# Point mutations in a minibinder against FliH

A glutamate stands out at the binding site of the flagellar assembly protein FliH from Geoalkalibacter, where it places a negative charge beside a run of nonpolar helical residues. Against this target, a three-helix minibinder of 65 residues receives one mutation per round, each made on the best design so far, the incumbent. Every structure, gain, loss and neutral effect described here is estimated by computation rather than measured.

Target sequence: MAVRAPVVESPRGEDSGGETAAQGISEEQLAEAYQRGREEALAEAGANLVSAADALGEALREISRLREGTLRRSTEDMVRLVMVIAEQVIGAEIATRPEFVLETLKQAMHHALKTDEYQVRVHPDDLAVVTDNKPLFMAAVSGLKNIRLETDPAITRGGCVVESQLGQVDATLDSRLDEIRRSLLAHLEES

Starting binder: SRSKYEALREALSFLAEEMGDEMVEMFISALPNDGILERALEVAKEEGDERIARILERELEKRRR

Predicted structure:
């Protein structure tokens, strides 16, 4: 019962010479002013919090856009690096394996529309190897009567172009590598 | 030379990690010579790169059909 006496006795404010008579303001008027001030401060703090959250959200969205752009450019450079390495591997194979062009030609003839005569263009440095192996290609294609071999210094070693009356197969290394490069870069744009 | 194939294997592994196995498969399927794939596979096996070795083996198997 007497346990609550200490809680209630926090009054310093009821001295008779206090504040009330000096200003003519009732305790009710003072309480209402205090409540209005508190409500206004809480509303202002709430609005500031919402504004700060909105600003943070915009900054996070901006950071996300910047990171994606940076990642995309890095991936494009990576594809270019892979292509350079692949070109160097192919170049090394051509330099050390004079028969490289024979594999290219075999595949190109398999894709060509069947006819009894083909015209094949290769780099001048590949002519001897293809000429020495001409009987192999004549035997491999049924009904083939002739292969005319020509040189074209614009064709990179290891590549070839196979032509006939029915069309052509461009098996040049430059065209193949450009197709790969374009396909990889196009895939990056779609993803 | 073998050092170029080591660089190629590393580049393919990097491509797989960044863009997925499908991109490596697309790249490899367009390479113009089975011998290049065979030598790259040899290097991938020597270096213990099972991911790249498996992709190369799959493409070589497709080409032999």
């Amino acid at each position: 019962m007497a346990v609550r006496a200490p809680v209630v006795e926090s009054p310093r404010g009821e001295d008779s010479g206090g504040e009330t008579a000096a200003q003519g303001i009732s305790e009710e008027q003072l309480a209402e002013a205090y409540q209005r001030g508190r409500e206004e401060a809480l509303a202002e703090a709430g609005a500031n919090l919402v504004s700060a959250a909105d600003a943070l959200g915009e900054a996070l969205r901006e950071i996300s856009r910047l990171r994606e752009g940076t990642l995309r450019r890095s991936t494009e450079d990576m594809v270019r690096l892979v292509m350079v390495i692949a070109e160097q591997v192919i170049g090394a194979e051509i330099a050390t394996r004079p028969e490289f062009v024979l594999e290219t030609l075999k595949q190109a003839m398999h894709h060509a529309l069947k006819t009894d005569e083909y015209q094949v263009r290769v780099h001048p440095d590949d002519l001897a190897v293809v000429t020495d192996n001409k009987p192999l290609f004549m035997a491999a294609v049924s009904g083939l009567k002739n292969i005319r071999l020509e040189t074209d210094p614009a064709i990179t070693r290891g590549g070839c172009v196979v032509e006939s009356q029915l069309g052509q197969v461009d098996a040049t290394l430059d065209s193949r590598l450009d197709e790969i490069r374009r396909s990889l870069l196009a895939h990056l744009e779609e993803s | 030379s073998r050092s170029k194939y080591e660089a190629l294997r590393e580049a393919l592994s990097f491509l797989a990690e960044e863009m997925g196995d499908e991109m490596v498969e697309m790249f490899i399927s367009a390479l113009p010579n089975d011998g290049i794939l065979e030598r790259a596979l040899e290097v991938a096996k020597e270096e213990g790169d099972e991911r790249i070795a498996r992709i190369l083996e799959r493409e070589l198997e497709k080409r032999r059909r």

In the starting model, binder helix 1 lies along target M78, I85 and V89, and helix 2 reaches target I180, L184 and H187. Helices 1 and 3 both meet the target glutamate, E93.

## 1. Y5R

Binder Y5, in helix 1, rests against target V89 and E93 and forms a hydrogen bond with E93. With arginine in its place, the design is a far poorer predicted binder, and the starting sequence remains the incumbent. The mutant cannot be placed reliably on the target, so its contacts are unknown. Although arginine could in principle pair with E93, it probably cannot replace a ring that both covers V89 and positions a hydroxyl group.

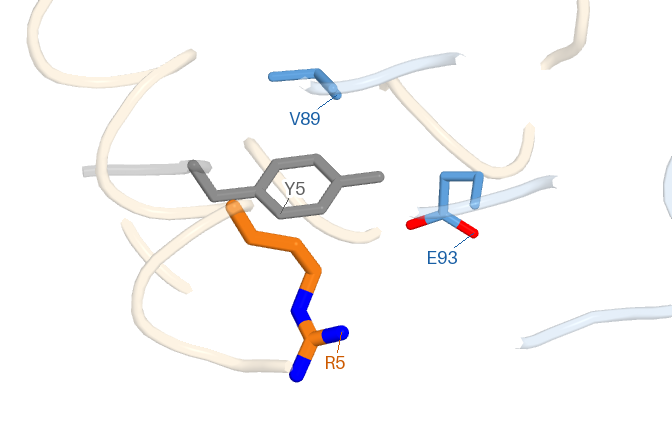
Y5R beside target V89 and E93, with the old side chain in gray, the new one in orange and target residues in blue. In every panel, a dashed line is a polar contact in that particular model; a bond that most other predictions lack is treated as absent in the text.

## 2. M26E

Glutamate replaces binder M26, a helix 2 residue that lies against target S183. The mutation is favored by the calculation and is carried forward. E26 forms a hydrogen bond with S183, whose hydroxyl plausibly suits a carboxylate better than a methionine. Shifts elsewhere may contribute: binder L15 now touches target L184, and binder M19 leaves target T75 for packing and a backbone hydrogen bond with target H187.

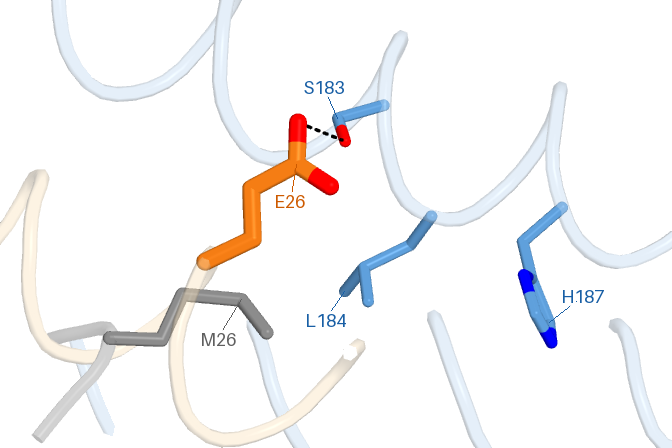
M26E with target S183, L184 and H187.

## 3. L15F

In helix 1, binder L15 contacts target L184 and is enlarged to phenylalanine. This is predicted to be neutral, so leucine stays. The ring keeps L184 and also reaches target M78, V79 and V82, while binder M19 gives up target H187 and returns to T75. The gains and losses may cancel, leaving no advantage to the wider reach.

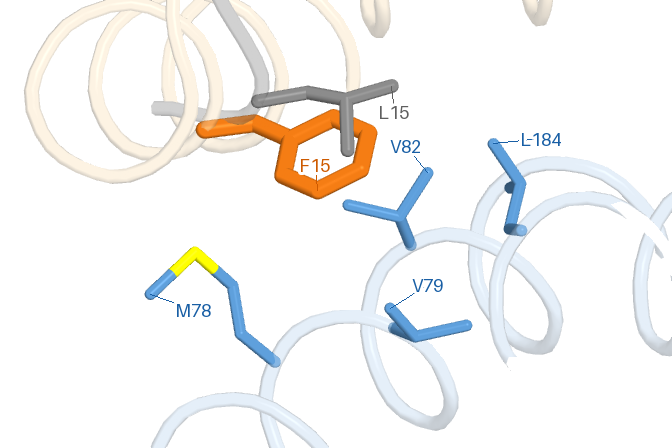
L15F among target M78, V79, V82 and L184.

## 4. E6Q

Binder E6, in helix 1, has no persistent target contact in the incumbent, and glutamine removes its charge while preserving its shape. The calculation favors neither version, and the incumbent stands. Q6 also lacks a steady partner, which suggests that the charge matters little in this background.

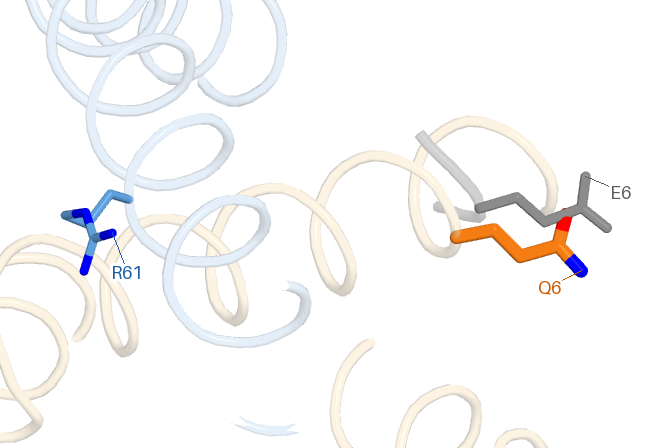
E6Q with target R61.

## 5. R39Y

Binder R39, in helix 3, forms a salt bridge with target E93 but also lies against the like-charged target R97. Its replacement by tyrosine leaves predicted binding about the same and is not kept. Y39 makes no lasting contact with the target. Removing an attraction and a repulsion together may leave little net change.

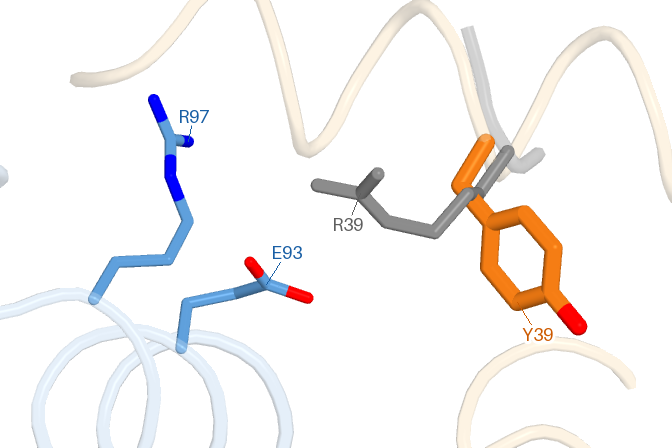
R39Y with target E93 and R97.

## 6. A11M

Binder A11, in helix 1, only grazes target V82 and is exchanged for methionine. The mutant is expected to be a weaker binder and is discarded. M11 packs against target V82 and I85, but binder L15 loses target L184 and binder M19 loses target H187. The longer side chain may act as a wedge, easing the later part of the helix away from the target.

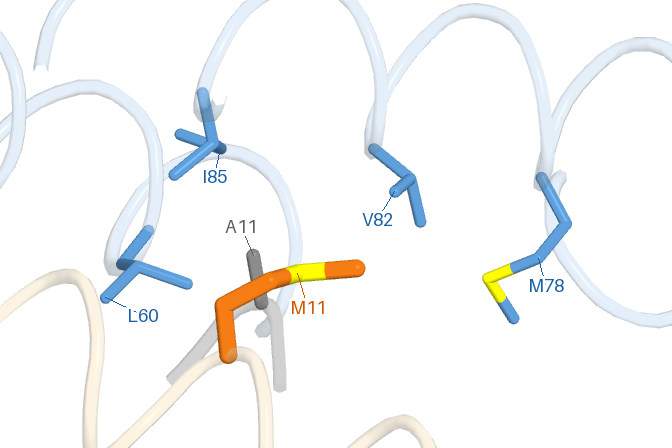
A11M with target L60, M78, V82 and I85.

## 7. S1A

Alanine replaces S1, the binder's N-terminal residue, which has no stable target partner at this stage. The computed effect is negligible, and serine is retained. A1 is similarly unengaged, as might be expected at a flexible chain end. Binder E18 loses its contact with target M78 at no evident cost.

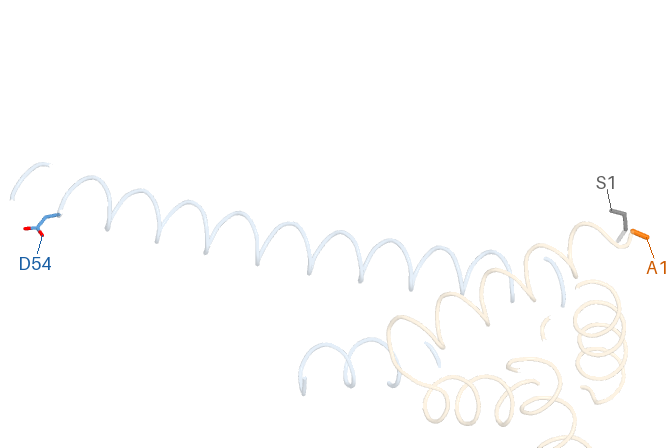
S1A with target D54.

## 8. G35Y

Binder G35, in helix 3, makes no consistent contact with the target and becomes tyrosine. The result is a better predicted binder and the new incumbent. Y35 lies against target E93 and R97, and its ring probably helps by covering the aliphatic parts of these charged side chains. The gain comes even though this model loses the salt bridge from binder R39 to E93, the packing of binder E18 on target M78 and the backbone hydrogen bond between binder M19 and target H187.

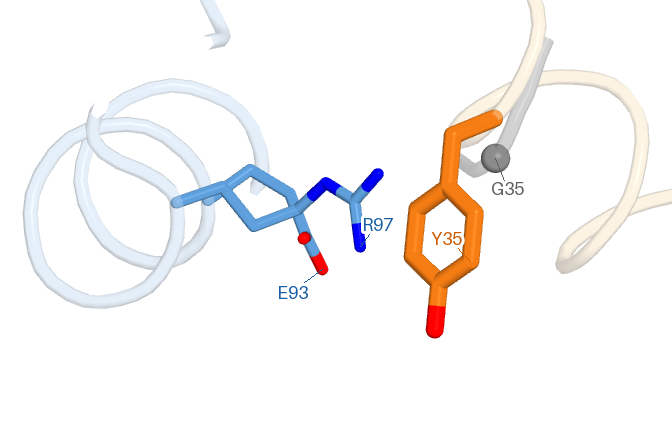
G35Y with target E93 and R97.

## 9. K4L

Binder K4, early in helix 1, touches target V89 and A92. Substituting leucine is computed to be favorable, and the mutation joins the incumbent. L4 sits against target Q88 and V89, and binder L15 gains a contact with target V82. The lysine was serving as a packing residue, a role that leucine likely fills without the cost of holding a charge near a nonpolar surface.

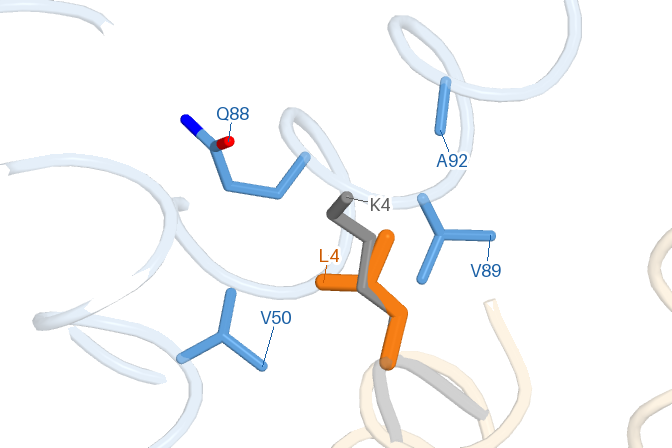
K4L with target Q88, V89 and A92, the old binder overlaid on the new pose.

## 10. P32L

Binder P32, in the loop between helices 2 and 3, contacts target I90, F100, L173 and R176. Leucine at this position is predicted to be beneficial and is kept. L32 retains only I90, and binder D34 loses a backbone hydrogen bond to target E103. However, binder L31 now packs against target R176, L177 and I180. The benefit may therefore be indirect, with removal of the rigid proline letting its neighbor settle onto the target.

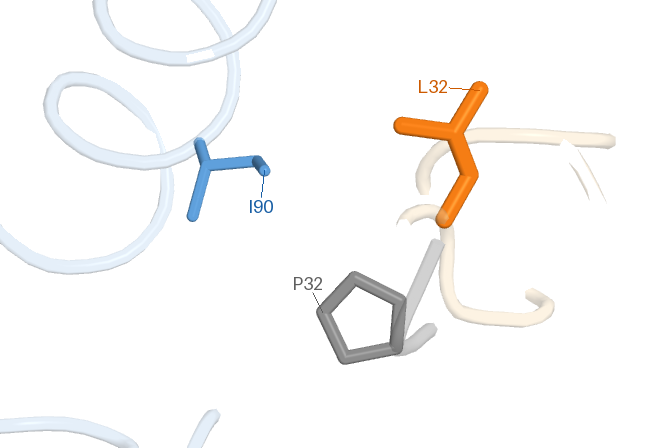
P32L with target I90, the old binder overlaid on the new pose.

## 11. A30M

Methionine is placed at binder A30, a helix 2 residue in marginal contact with target R176. The mutant is expected to bind about as well as the incumbent, which is unchanged. M30 reaches target E179 and I180. This packing may be too exposed to repay the ordering of a flexible side chain.

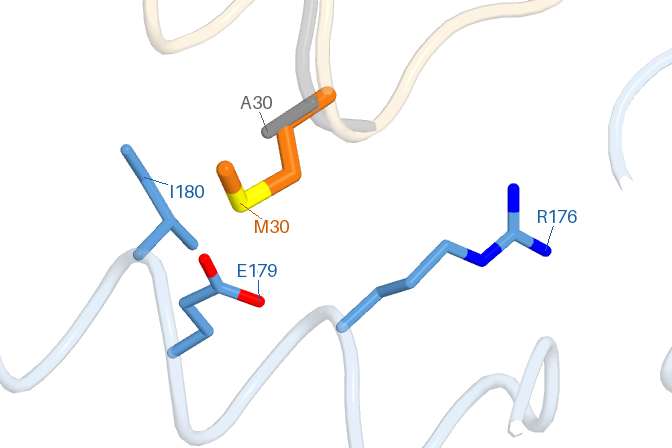
A30M with target R176, E179 and I180.

## 12. M23I

Binder M23, in helix 2, spans target L184 and H187 and is changed to the shorter, branched isoleucine. The calculation is indifferent to the exchange, so methionine remains. I23 keeps H187 but loses L184. The loss may be tolerated because binder L15 and F27 also cover that target leucine.

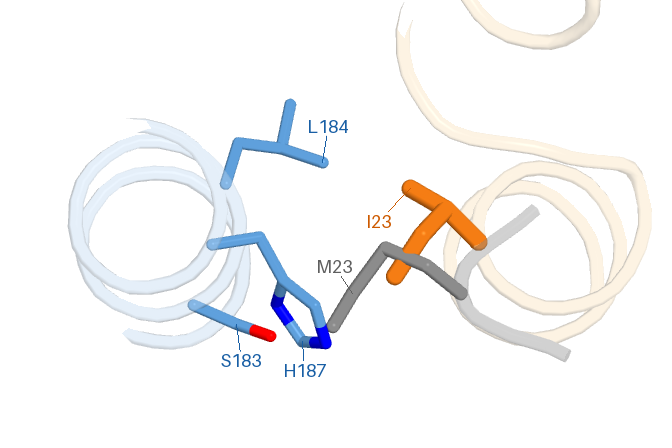
M23I with target S183, L184 and H187.

## 13. F14D

The ring of binder F14, in helix 1, rests on target M78 and is replaced by the small, charged side chain of aspartate. The mutation is predicted to be neutral and is not adopted. D14 scarcely reaches M78, but binder L15 and E18 now contact it, and binder A30 meets target I180. These contacts may compensate for the missing ring.

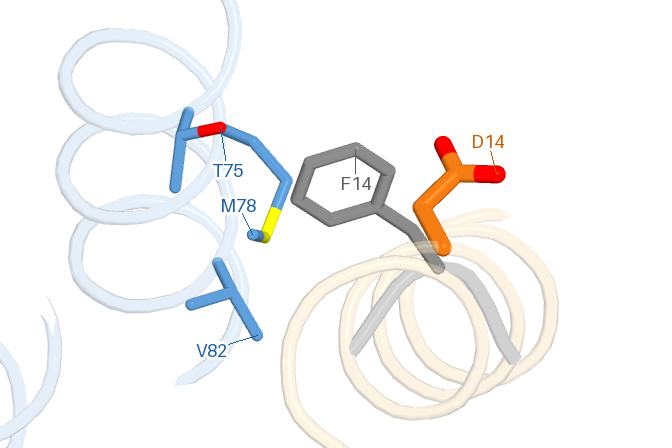
F14D with target T75, M78 and V82.

## 14. E47A

Binder E47, in helix 3, lies away from the target and is shortened to alanine. Predicted binding is essentially unaltered, and the incumbent carries on. A47 has no steady target contact either, consistent with a position outside the interface.

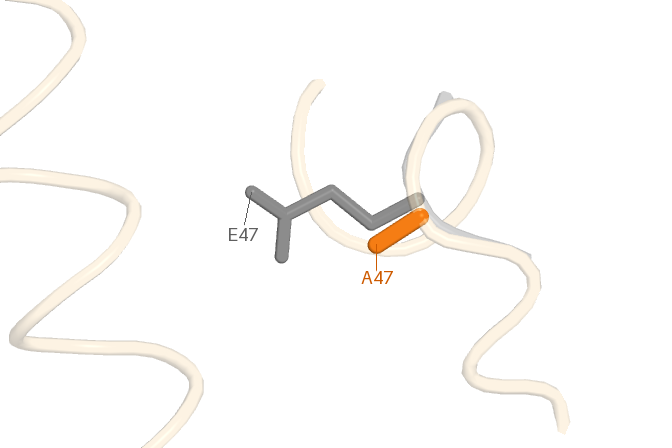
E47A, with no target residue near enough to be drawn.

## 15. M19E

Binder M19, in helix 1, packs against target H187 and L188 and is mutated to glutamate. The change is strongly disfavored by the calculation, and methionine is retained. E19 keeps L188 but loses H187, the binder shifts on the target, and binder F27 picks up target M83. A likely cause is the cost of stripping water from a carboxylate in a largely nonpolar setting. The same substitution at binder position 26 has a serine hydroxyl to pair with.

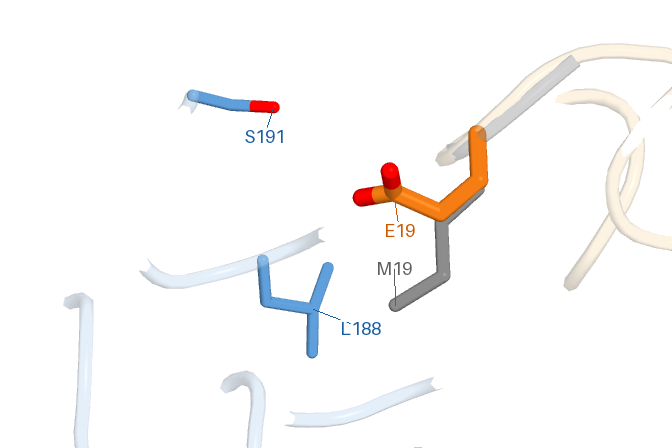
M19E with target L188 and S191, the old binder overlaid on the new pose.

## The final design

The best design is the incumbent from round 10, which carries K4L, M26E, P32L and G35Y. It is a far better predicted binder than the starting design, and its interface is modelled with confidence.

Final binder: SRSLYEALREALSFLAEEMGDEMVEEFISALLNDYILERALEVAKEEGDERIARILERELEKRRR

The final model shows salt bridges from binder E6 and E10 to target R61 and from binder R39 to target E93, along with a hydrogen bond from binder S1 to target D54. Mutations at binder positions 1, 6 and 39 are computed to be neutral in an earlier background, so the importance of these polar contacts is not established.

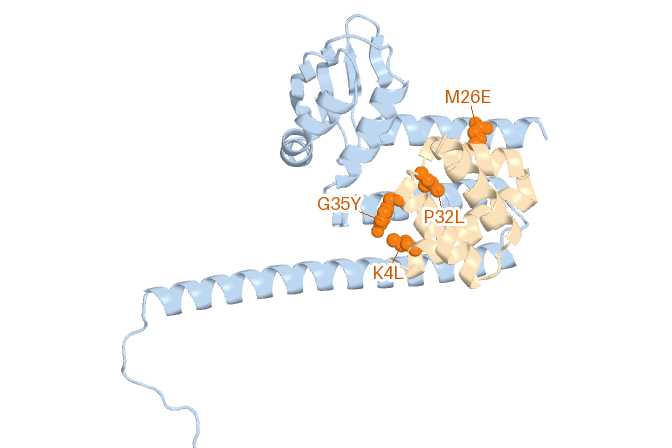
The final complex, with the target in pale blue, the binder in pale orange and the side chains that differ from the start as orange spheres.

## What FliH wants from a binder

The predictions favor a nonpolar binder face over target V82, I85, V89, I90, I180, L184 and L188. Binder L8, F27 and I36 supply much of this packing in the model, although none is tested by mutation. Among the tested positions, the calculation prefers leucine at 4, tyrosine at 5 and methionine at 19. It also prefers leucine to proline at 32, apparently because this brings binder L31 into the interface.

Around that face, the favored side chains match their local partners: glutamate at binder position 26 hydrogen-bonds to target S183, and tyrosine at 35 covers target E93 and R97. Binder positions 14, 15, 23 and 30 tolerate the substitutions tried, and extra contacts at 15 or 30 bring no predicted gain.

The predictions argue against enlarging binder A11 to methionine and, most strongly, against the charged replacements tried for binder Y5 and M19.